Mutating a minibinder against an Anaerolineae oxidoreductase

The starting design is an 81-residue minibinder that lays two helices against an oxidoreductase from an Anaerolineae bacterium. All structures and binding outcomes here are computed predictions, not measurements.

Target sequence, possibly one domain of the enzyme: MSETLYELAGGAAGMQRLASIFYRYVFNDPLMVPLFENPDDDHVGRMALFLGEYFGGPREHTKQRGGFYTAVAVHQPLSISDAQRDRWINYMMAACEEANLPQVVIDAFTPFIYSGAHAAQRNSRNGF

Starting design: MSTRERADELLFRAIRARNRAIEYWVSLSDDGSLNPAQRRIRAEFNELLREAFDVVGEPDPDAEQVRRLEERLARLQEKAR

The two are predicted to dock like this:
Amino acid sequence: MSETLYELAGGAAGMQRLASIFYRYVFNDPLMVPLFENPDDDHVGRMALFLGEYFGGPREHTKQRGGFYTAVAVHQPLSISDAQRDRWINYMMAACEEANLPQVVIDAFTPFIYSGAHAAQRNSRNGF
Amino acid sequence: MSTRERADELLFRAIRARNRAIEYWVSLSDDGSLNPAQRRIRAEFNELLREAFDVVGEPDPDAEQVRRLEERLARLQEKAR
Repeated sequence: MSETLYELAGGAAGMQRLASIFYRYVFNDPLMVPLFENPDDDHVGRMALFLGEYFGGPREHTKQRGGFYTAVAVHQPLSISDAQRDRWINYMMAACEEANLPQVVIDAFTPFIYSGAHAAQRNSRNGF
Repeated sequence: MSTRERADELLFRAIRARNRAIEYWVSLSDDGSLNPAQRRIRAEFNELLREAFDVVGEPDPDAEQVRRLEERLARLQEKAR
């Protein structure tokens, strides 16, 4: 029986842990805080749903939030700077290390970390 | 189905196809690593994913671009068999 990337990453609990570590870094950084203006939102839970679906777990992000479009397009009003994009990348990579994710999971995630951050920044600058 | 829904489904299918290929290759490996040929196919999947994320993020996704990416996904899945 081959394990999914989701299972290798620790399933729902692993997704929650990874997202929690990431947002701990982000909310301790004054440069990043303005990108996440509503601190009462369940940012960790939303990211955990997205990550779960990305790694082959339940399609809960699609069911609750709409497709992957909603994760990408949601950055439209933010006008993300190069510095903020780079910190997002660095914090996500650091969170993967702290979470002790298997290398195969990190390797599958890394292209999204880079491409997703650049795409989100591009969408934020185009006035969407 | 709208172009946006189609683009979103393309992205989901591409991610799923890449992940399943990796999971299969890892299940055959003693140390969980990929060989050079598998890594090259993974790189092709990752380029397809990059382009699919870009299309999904556009305010008005181009239906012809979605169709070309769907064809590329089909060829990659055959290559990964």

On the binder's first helix, Asp8 hydrogen bonds to the backbone of target Phe68 and Tyr69, while Leu11, Phe12 and Ile15 gather around target Phe68. Farther along, Arg18, Asn19 and Glu23 reach the region of target Tyr54 and Leu5. The second helix runs past target Pro111, Phe112, Arg122 and Asn123. Mutations are always in the binder, and each round is compared with the working design, the best one so far.

Round 1 pairs Asn19→Lys with Pro59→Arg, and the predicted binding outcome is a large loss. Asn19 normally rests against target Leu5 and hydrogen bonds to the backbone of target Tyr54, while Pro59, in a loop, has no stable partner. The variant cannot be placed reliably on the target. Lysine may be too long for the asparagine's site, but either mutation could be responsible, and neither is kept.

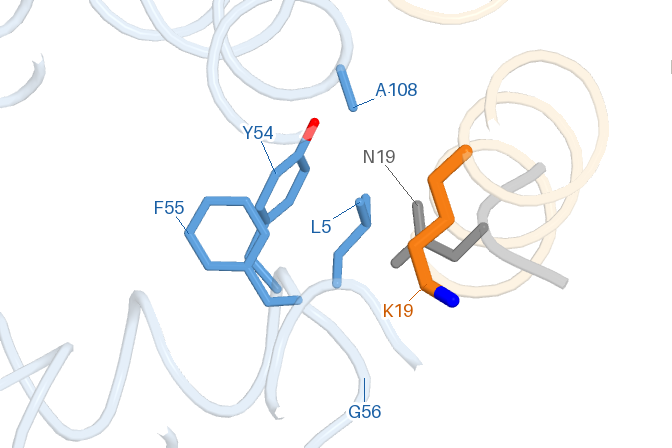
Asn19→Lys near target Leu5, Tyr54 and Phe55, with the old side chain gray, the new one orange and target residues blue. In every panel, a dashed line is a polar contact in that particular model; the description keeps to bonds found in a majority of the models.

Round 2 checks Pro59→Leu in silico, and it looks like a wash. Neither proline nor leucine holds a lasting contact with the target, so the interface has little to gain or lose. Pro59 stays.

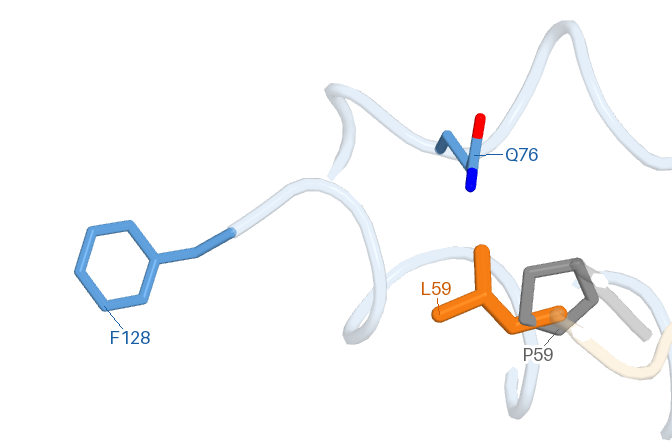
Pro59→Leu, shown with target Gln76 and Phe128.

Round 3 combines Asn19→Trp and Glu23→Gly, and the computed effect on binding is strongly unfavorable. Both original residues touch target Leu5 and hydrogen bond to the target's backbone, and without them no convincing binding mode emerges. Tryptophan could crowd the site, and glycine both removes a side chain and tends to loosen a helix. The effects cannot be separated, and both mutations are dropped.

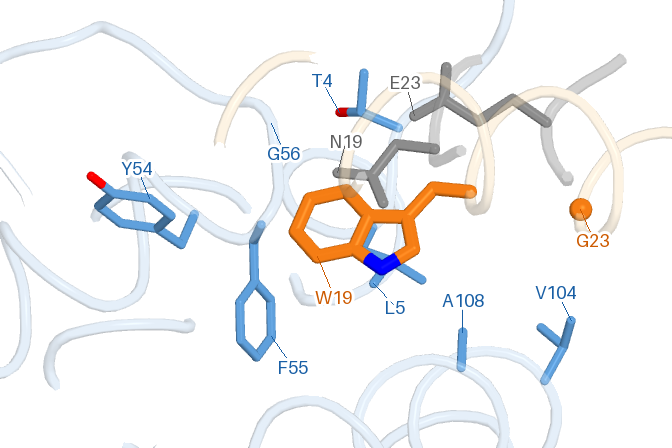
Asn19→Trp and Glu23→Gly, with target Thr4, Leu5 and Tyr54 among the residues drawn.

In round 4, Arg18→Ala with Arg42→Lys is predicted to weaken binding. Arg18 hydrogen bonds to target Tyr54 and to the backbone of target Ala108, and also lies against that alanine. Ala18 keeps none of this, while position 42 only grazes target Asp107 either way, making the change at 18 the likelier cause. New packing of Ile22 on target Ala108 and Phe53 on target Gly116 does not compensate, and the pair is discarded.

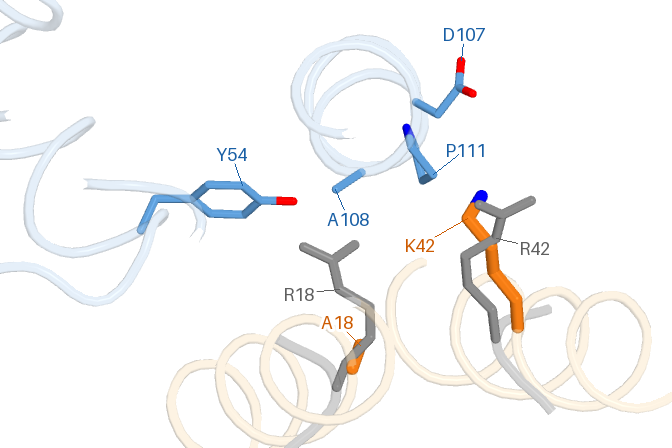
Arg18→Ala and Arg42→Lys beside target Tyr54, Asp107, Ala108 and Pro111.

Swapped into the working design in round 5, Arg18→Lys impairs modelled binding. Lysine preserves the charge and the hydrogen bonds but no longer packs against target Ala108. Phe53 picks up target Ala119 elsewhere. The result suggests that arginine's reach and flat guanidinium group matter as well as its charge. Arg18 remains.

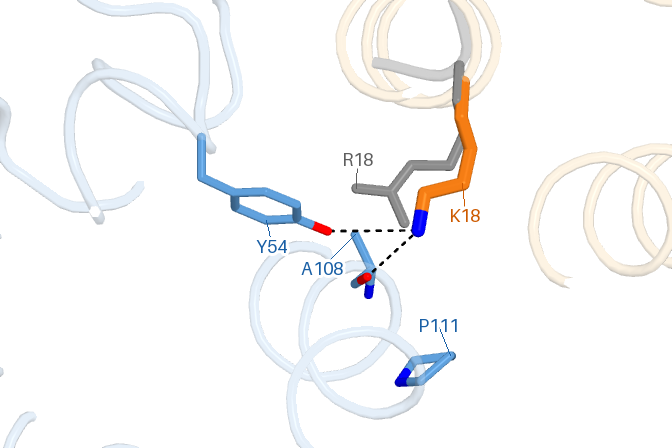
Arg18→Lys with target Tyr54, Ala108 and Pro111.

Under Asp54→Gln, in round 6, the interface is expected to become neither stronger nor weaker. A salt bridge to target Arg122 gives way to simple packing against the same residue. The charge pair seems to add little, as often happens when water competes for both partners. The mutation is not adopted.

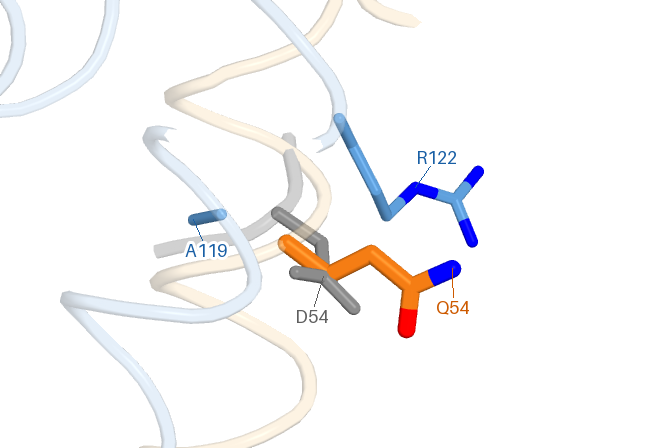
Asp54→Gln next to target Ala119 and Arg122.

For Phe53→Val in round 7, the predicted outcome against the working design is a gain. Phenylalanine on the second helix touches target Val72 and Phe112, and valine retains only the latter. The contacts alone do not explain the improvement, though a smaller hydrophobic side chain may let the helix settle more comfortably. Val53 enters the working design.

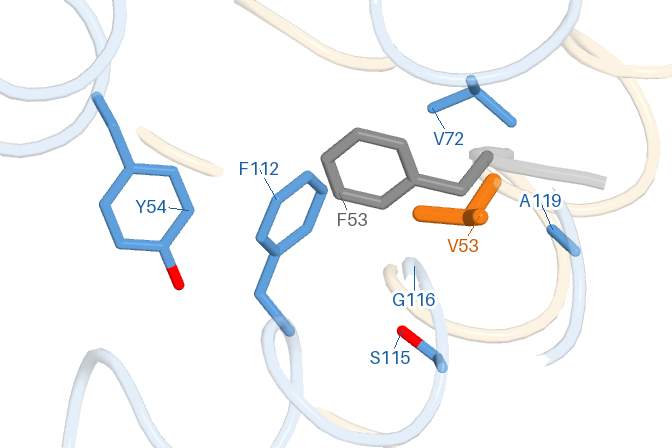
Phe53→Val among target residues including Val72, Phe112 and Ser115.

Round 8 tests Pro59→Asp, which in silico looks like a severe downgrade. In the updated working design, Pro59 leans on target Phe128. With aspartate, the binder has no dependable placement. A charge may sit poorly beside that aromatic ring, or the loop may change shape. Proline is retained.

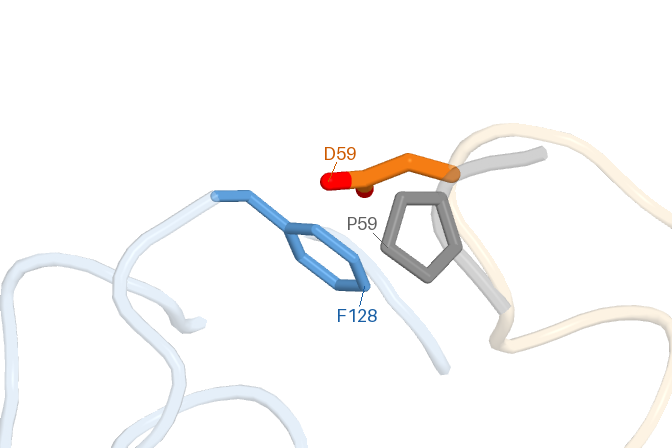
Pro59→Asp near target Phe128, with the variant laid onto the earlier design's pose.

Round 9 brings Asp8→Asn and Glu23→Asp, with a strongly unfavorable effect on predicted binding. Asp8 had held the backbone of target Phe68 and Tyr69, and Glu23 that of target Leu5, but the variant's position is uncertain. Both swaps look conservative, yet one removes a charge and the other shortens a side chain, and backbone hydrogen bonds can be sensitive to either. The blame cannot be divided, and neither is kept.

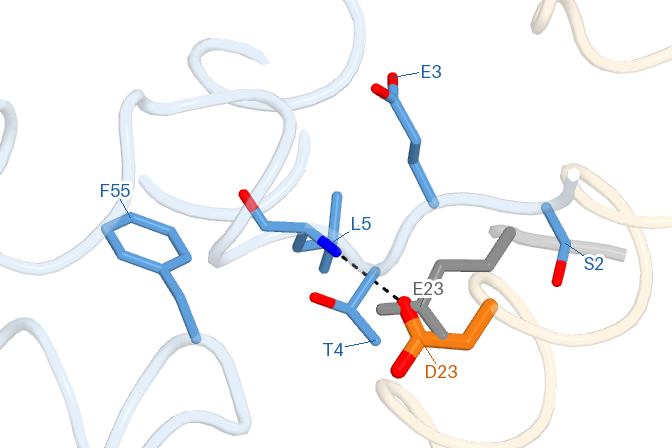
Glu23→Asp alongside target Ser2, Glu3, Thr4, Leu5 and Phe55.

In round 10, Arg16→Gln with Arg50→Val is predicted to strengthen binding. Arg16 had no regular partner, whereas Gln16 hydrogen bonds to the backbone of target Glu53 and Tyr54. Val50 sits against target Ser115, as the arginine did. Glu23 also gains packing with target Glu3, and Leu49 with target Phe112. The new bonds or the removal of two long, charged side chains could explain the gain, so the credit belongs to the pair. Both are carried forward.

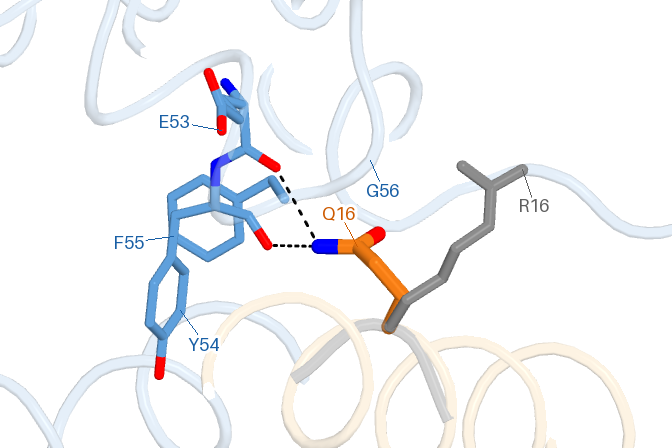
Arg16→Gln beside target Glu53, Tyr54, Phe55 and Gly56.

Introduced in round 11, Glu23→Arg sharply impairs computed binding. Glutamate lies along target Glu3, Thr4 and Leu5 and hydrogen bonds to the Leu5 backbone. Arginine trades all of this for a bond to the backbone of target Glu3. A carboxylate can accept a hydrogen bond from a backbone NH and arginine's side chain cannot, which plausibly accounts for the loss. Glu23 stays.

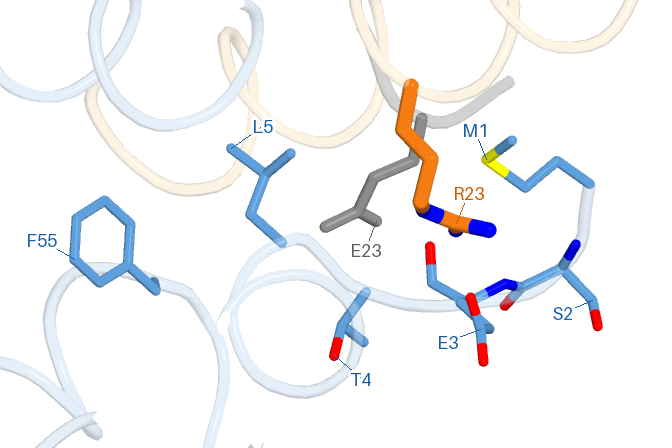
Arg23 replacing glutamate (Glu23→Arg) near target Met1 through Leu5 and Phe55.

With Arg18→Leu and Leu49→Ile in round 12, the interface is expected to become weaker. Leu18 loses the links to target Tyr54 and Ala108, and Ile49 only brushes target Phe112. Contacts also shift elsewhere: the first helix gains some with target Tyr69, Phe112 and Phe55, while Val53 lets go of target Ser115 and Gly57 of target Asn123. The loss agrees with the earlier Arg18 replacements, although Ile49 may contribute. The pair is set aside.

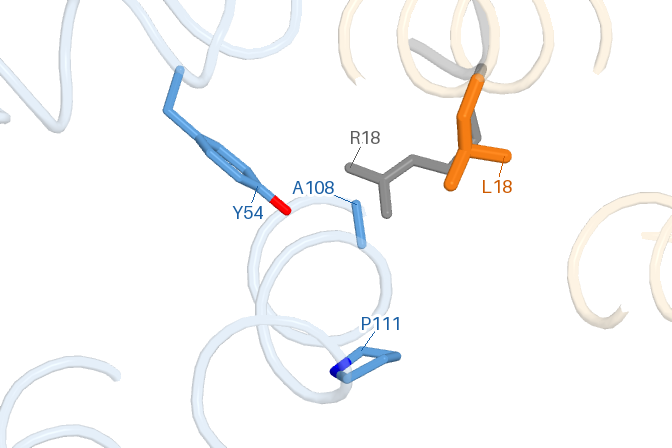
Arg18→Leu with target Tyr54, Ala108 and Pro111.

The modelled outcome for Gly57→Ser in round 13 is a wash. The hydrogen bond to target Asn123 comes from the binder's backbone, so serine can make it too. Around target Phe68, Val53 gains a contact while Asp8 loses its hydrogen bond and Phe12 and Ile15 their packing, with no evident net effect. Gly57 remains.

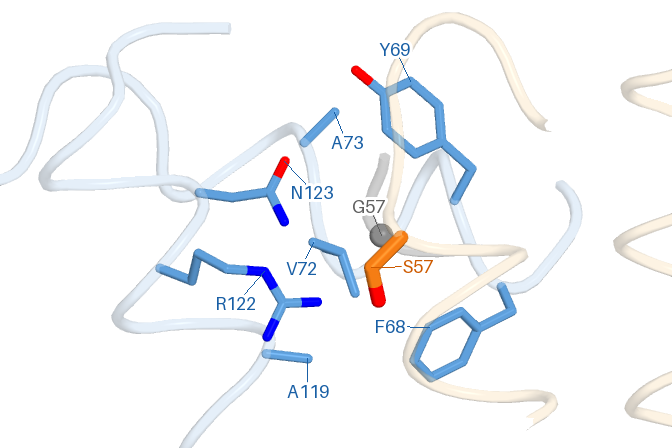
Gly57→Ser with nearby target residues including Phe68, Tyr69 and Asn123.

Round 14 checks Arg42→Lys and Glu58→Arg computationally, and binding looks about the same. Position 42 still only skims target Asp107. Arg58 comes just within reach of target Tyr69 and Asn123, where glutamate had no settled contact, and Leu49 adds packing with target Pro111. Both mutated sites appear peripheral, and the working design is unchanged.

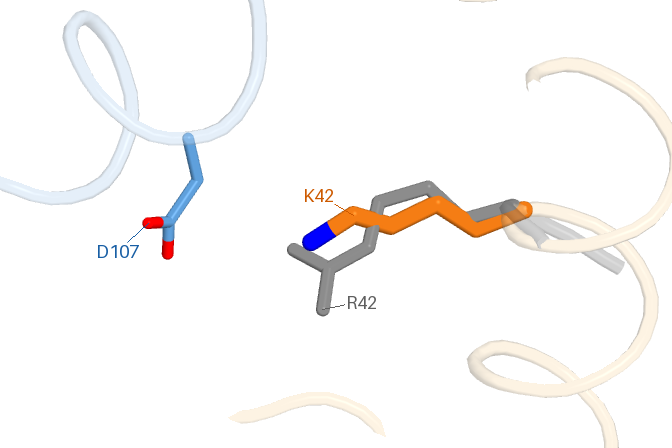
Arg42→Lys near target Asp107.

Round 15 tries Gln16→Met, and its predicted effect on binding is null. Hydrogen bonds to the backbone of target Glu53 and Tyr54 are exchanged for packing against target Tyr54 and Gly56. Either the packing makes up for them, or those bonds were not the main source of the gain in round 10. Gln16 is retained.

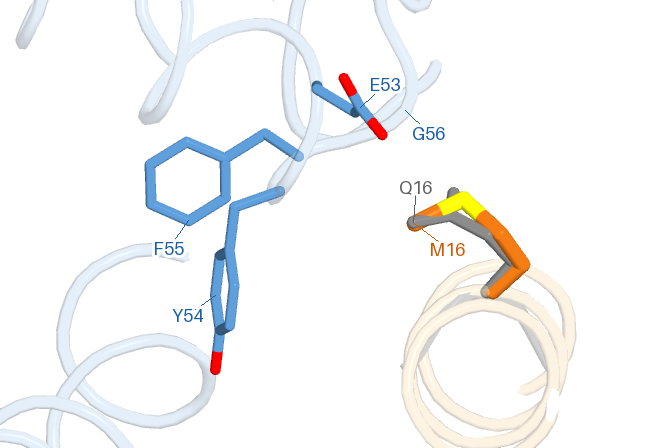
Gln16→Met beside target Glu53, Tyr54, Phe55 and Gly56.

In round 16, Pro59→Ile is predicted to weaken binding greatly. Proline has no persistent target contact in the current working design, and isoleucine adds one with target Asn126, so the contacts do not explain the drop. Leucine was tolerated here, but in the starting design. Isoleucine's branching near the backbone, or the mutations adopted since, may make the difference. Pro59 stays.

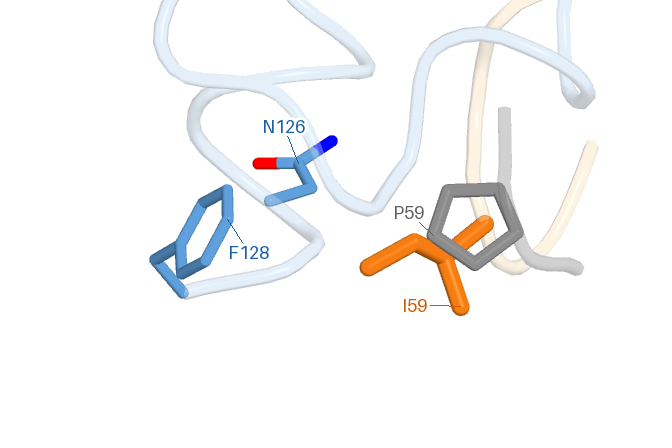
Pro59→Ile with target Asn126 and Phe128.

Placed in the working design in round 17, Phe12→Tyr does not appreciably alter modelled binding. Either ring lies against target Glu53, Arg59 and Phe68, and the added hydroxyl finds no hydrogen bond on the target. The shared aromatic ring seems to do the work, and Phe12 is kept.

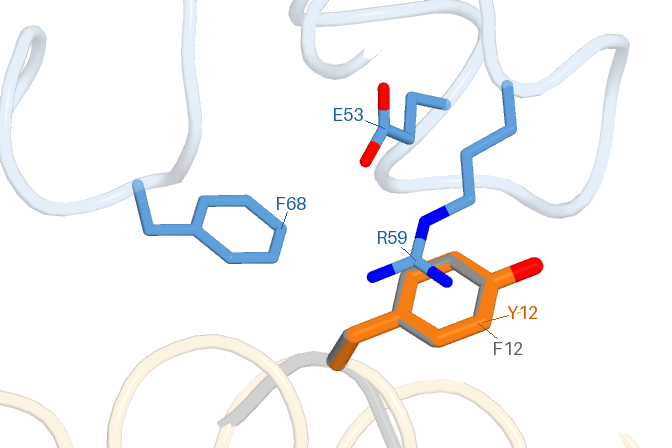
Phe12→Tyr among target Glu53, Arg59 and Phe68.

Under Phe12→Tyr and Asp54→Asn in round 18, the interface is expected to stay about as strong. Tyr12 keeps target Glu53 and Arg59 but this time loses target Phe68. Asn54 replaces the salt bridge to target Arg122 with a hydrogen bond, again suggesting that the negative charge is dispensable. Neither mutation is adopted.

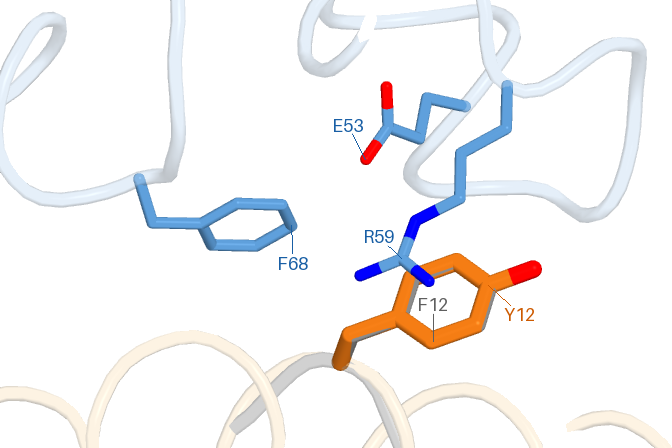
Phe12→Tyr in the double mutant, with target Glu53, Arg59 and Phe68.

For Phe12→Leu with Ile22→Arg in round 19, the computed outcome is a large loss. Phe12 had spanned target Glu53, Arg59 and Phe68, while Ile22 sat at the fringe of target Leu5, Val104 and Ala108. The variant yields no trustworthy arrangement with the target. Losing the ring could be costly, as could putting a charge beside that hydrophobic patch, but neither is tested alone. Both are dropped.

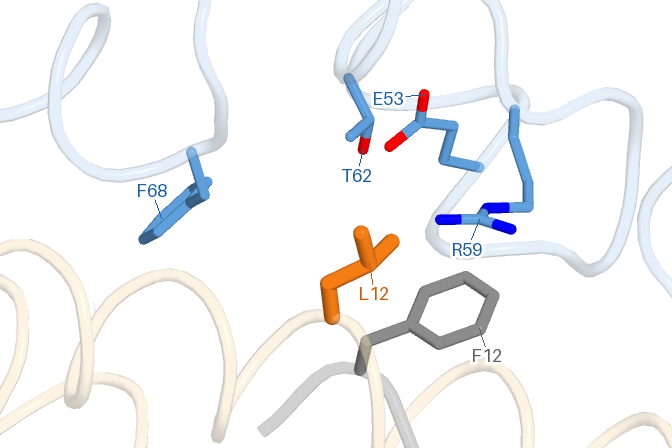
Phe12→Leu near target Glu53, Arg59, Thr62 and Phe68.

The best design overall is the one from round 10, carrying Arg16→Gln, Arg50→Val and Phe53→Val. It is predicted to bind better than the starting design, and its interface is modelled with confidence.

Final design: MSTRERADELLFRAIQARNRAIEYWVSLSDDGSLNPAQRRIRAEFNELLVEAVDVVGEPDPDAEQVRRLEERLARLQEKAR

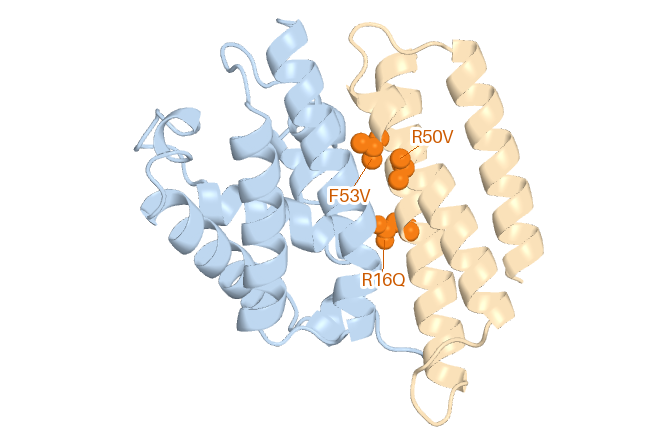
The whole final complex, with the target pale blue, the binder pale orange and the side chains that differ from the start as orange spheres.

Against this target, the predictions favor a first helix whose polar side chains are closely matched to the target's backbone. The clearest cases are Arg18, between target Tyr54 and Ala108, where even lysine falls short, and Glu23, beside target Leu5. Asp8 and Asn19 also look worth preserving, although they change only in double mutants. Position 12 accepts either phenylalanine or tyrosine near target Arg59 and Phe68, alongside the untested hydrophobic contacts of Leu11 and Ile15. At position 16, uncharged glutamine and methionine serve about equally.

On the second helix, the predictions favor a compact valine over phenylalanine at 53, facing target Phe112, and valine at 50 when it comes with Gln16. Position 54 needs no charge to sit beside target Arg122, and positions 42, 57 and 58 tolerate the swaps tried. The changes to avoid are replacing Arg18, reversing the charge at 23, and putting aspartate or isoleucine at 59. On the weaker evidence of paired mutations, the predictions also disfavor long or bulky side chains at 19, shorter ones at 23, and leucine at 12 together with arginine at 22.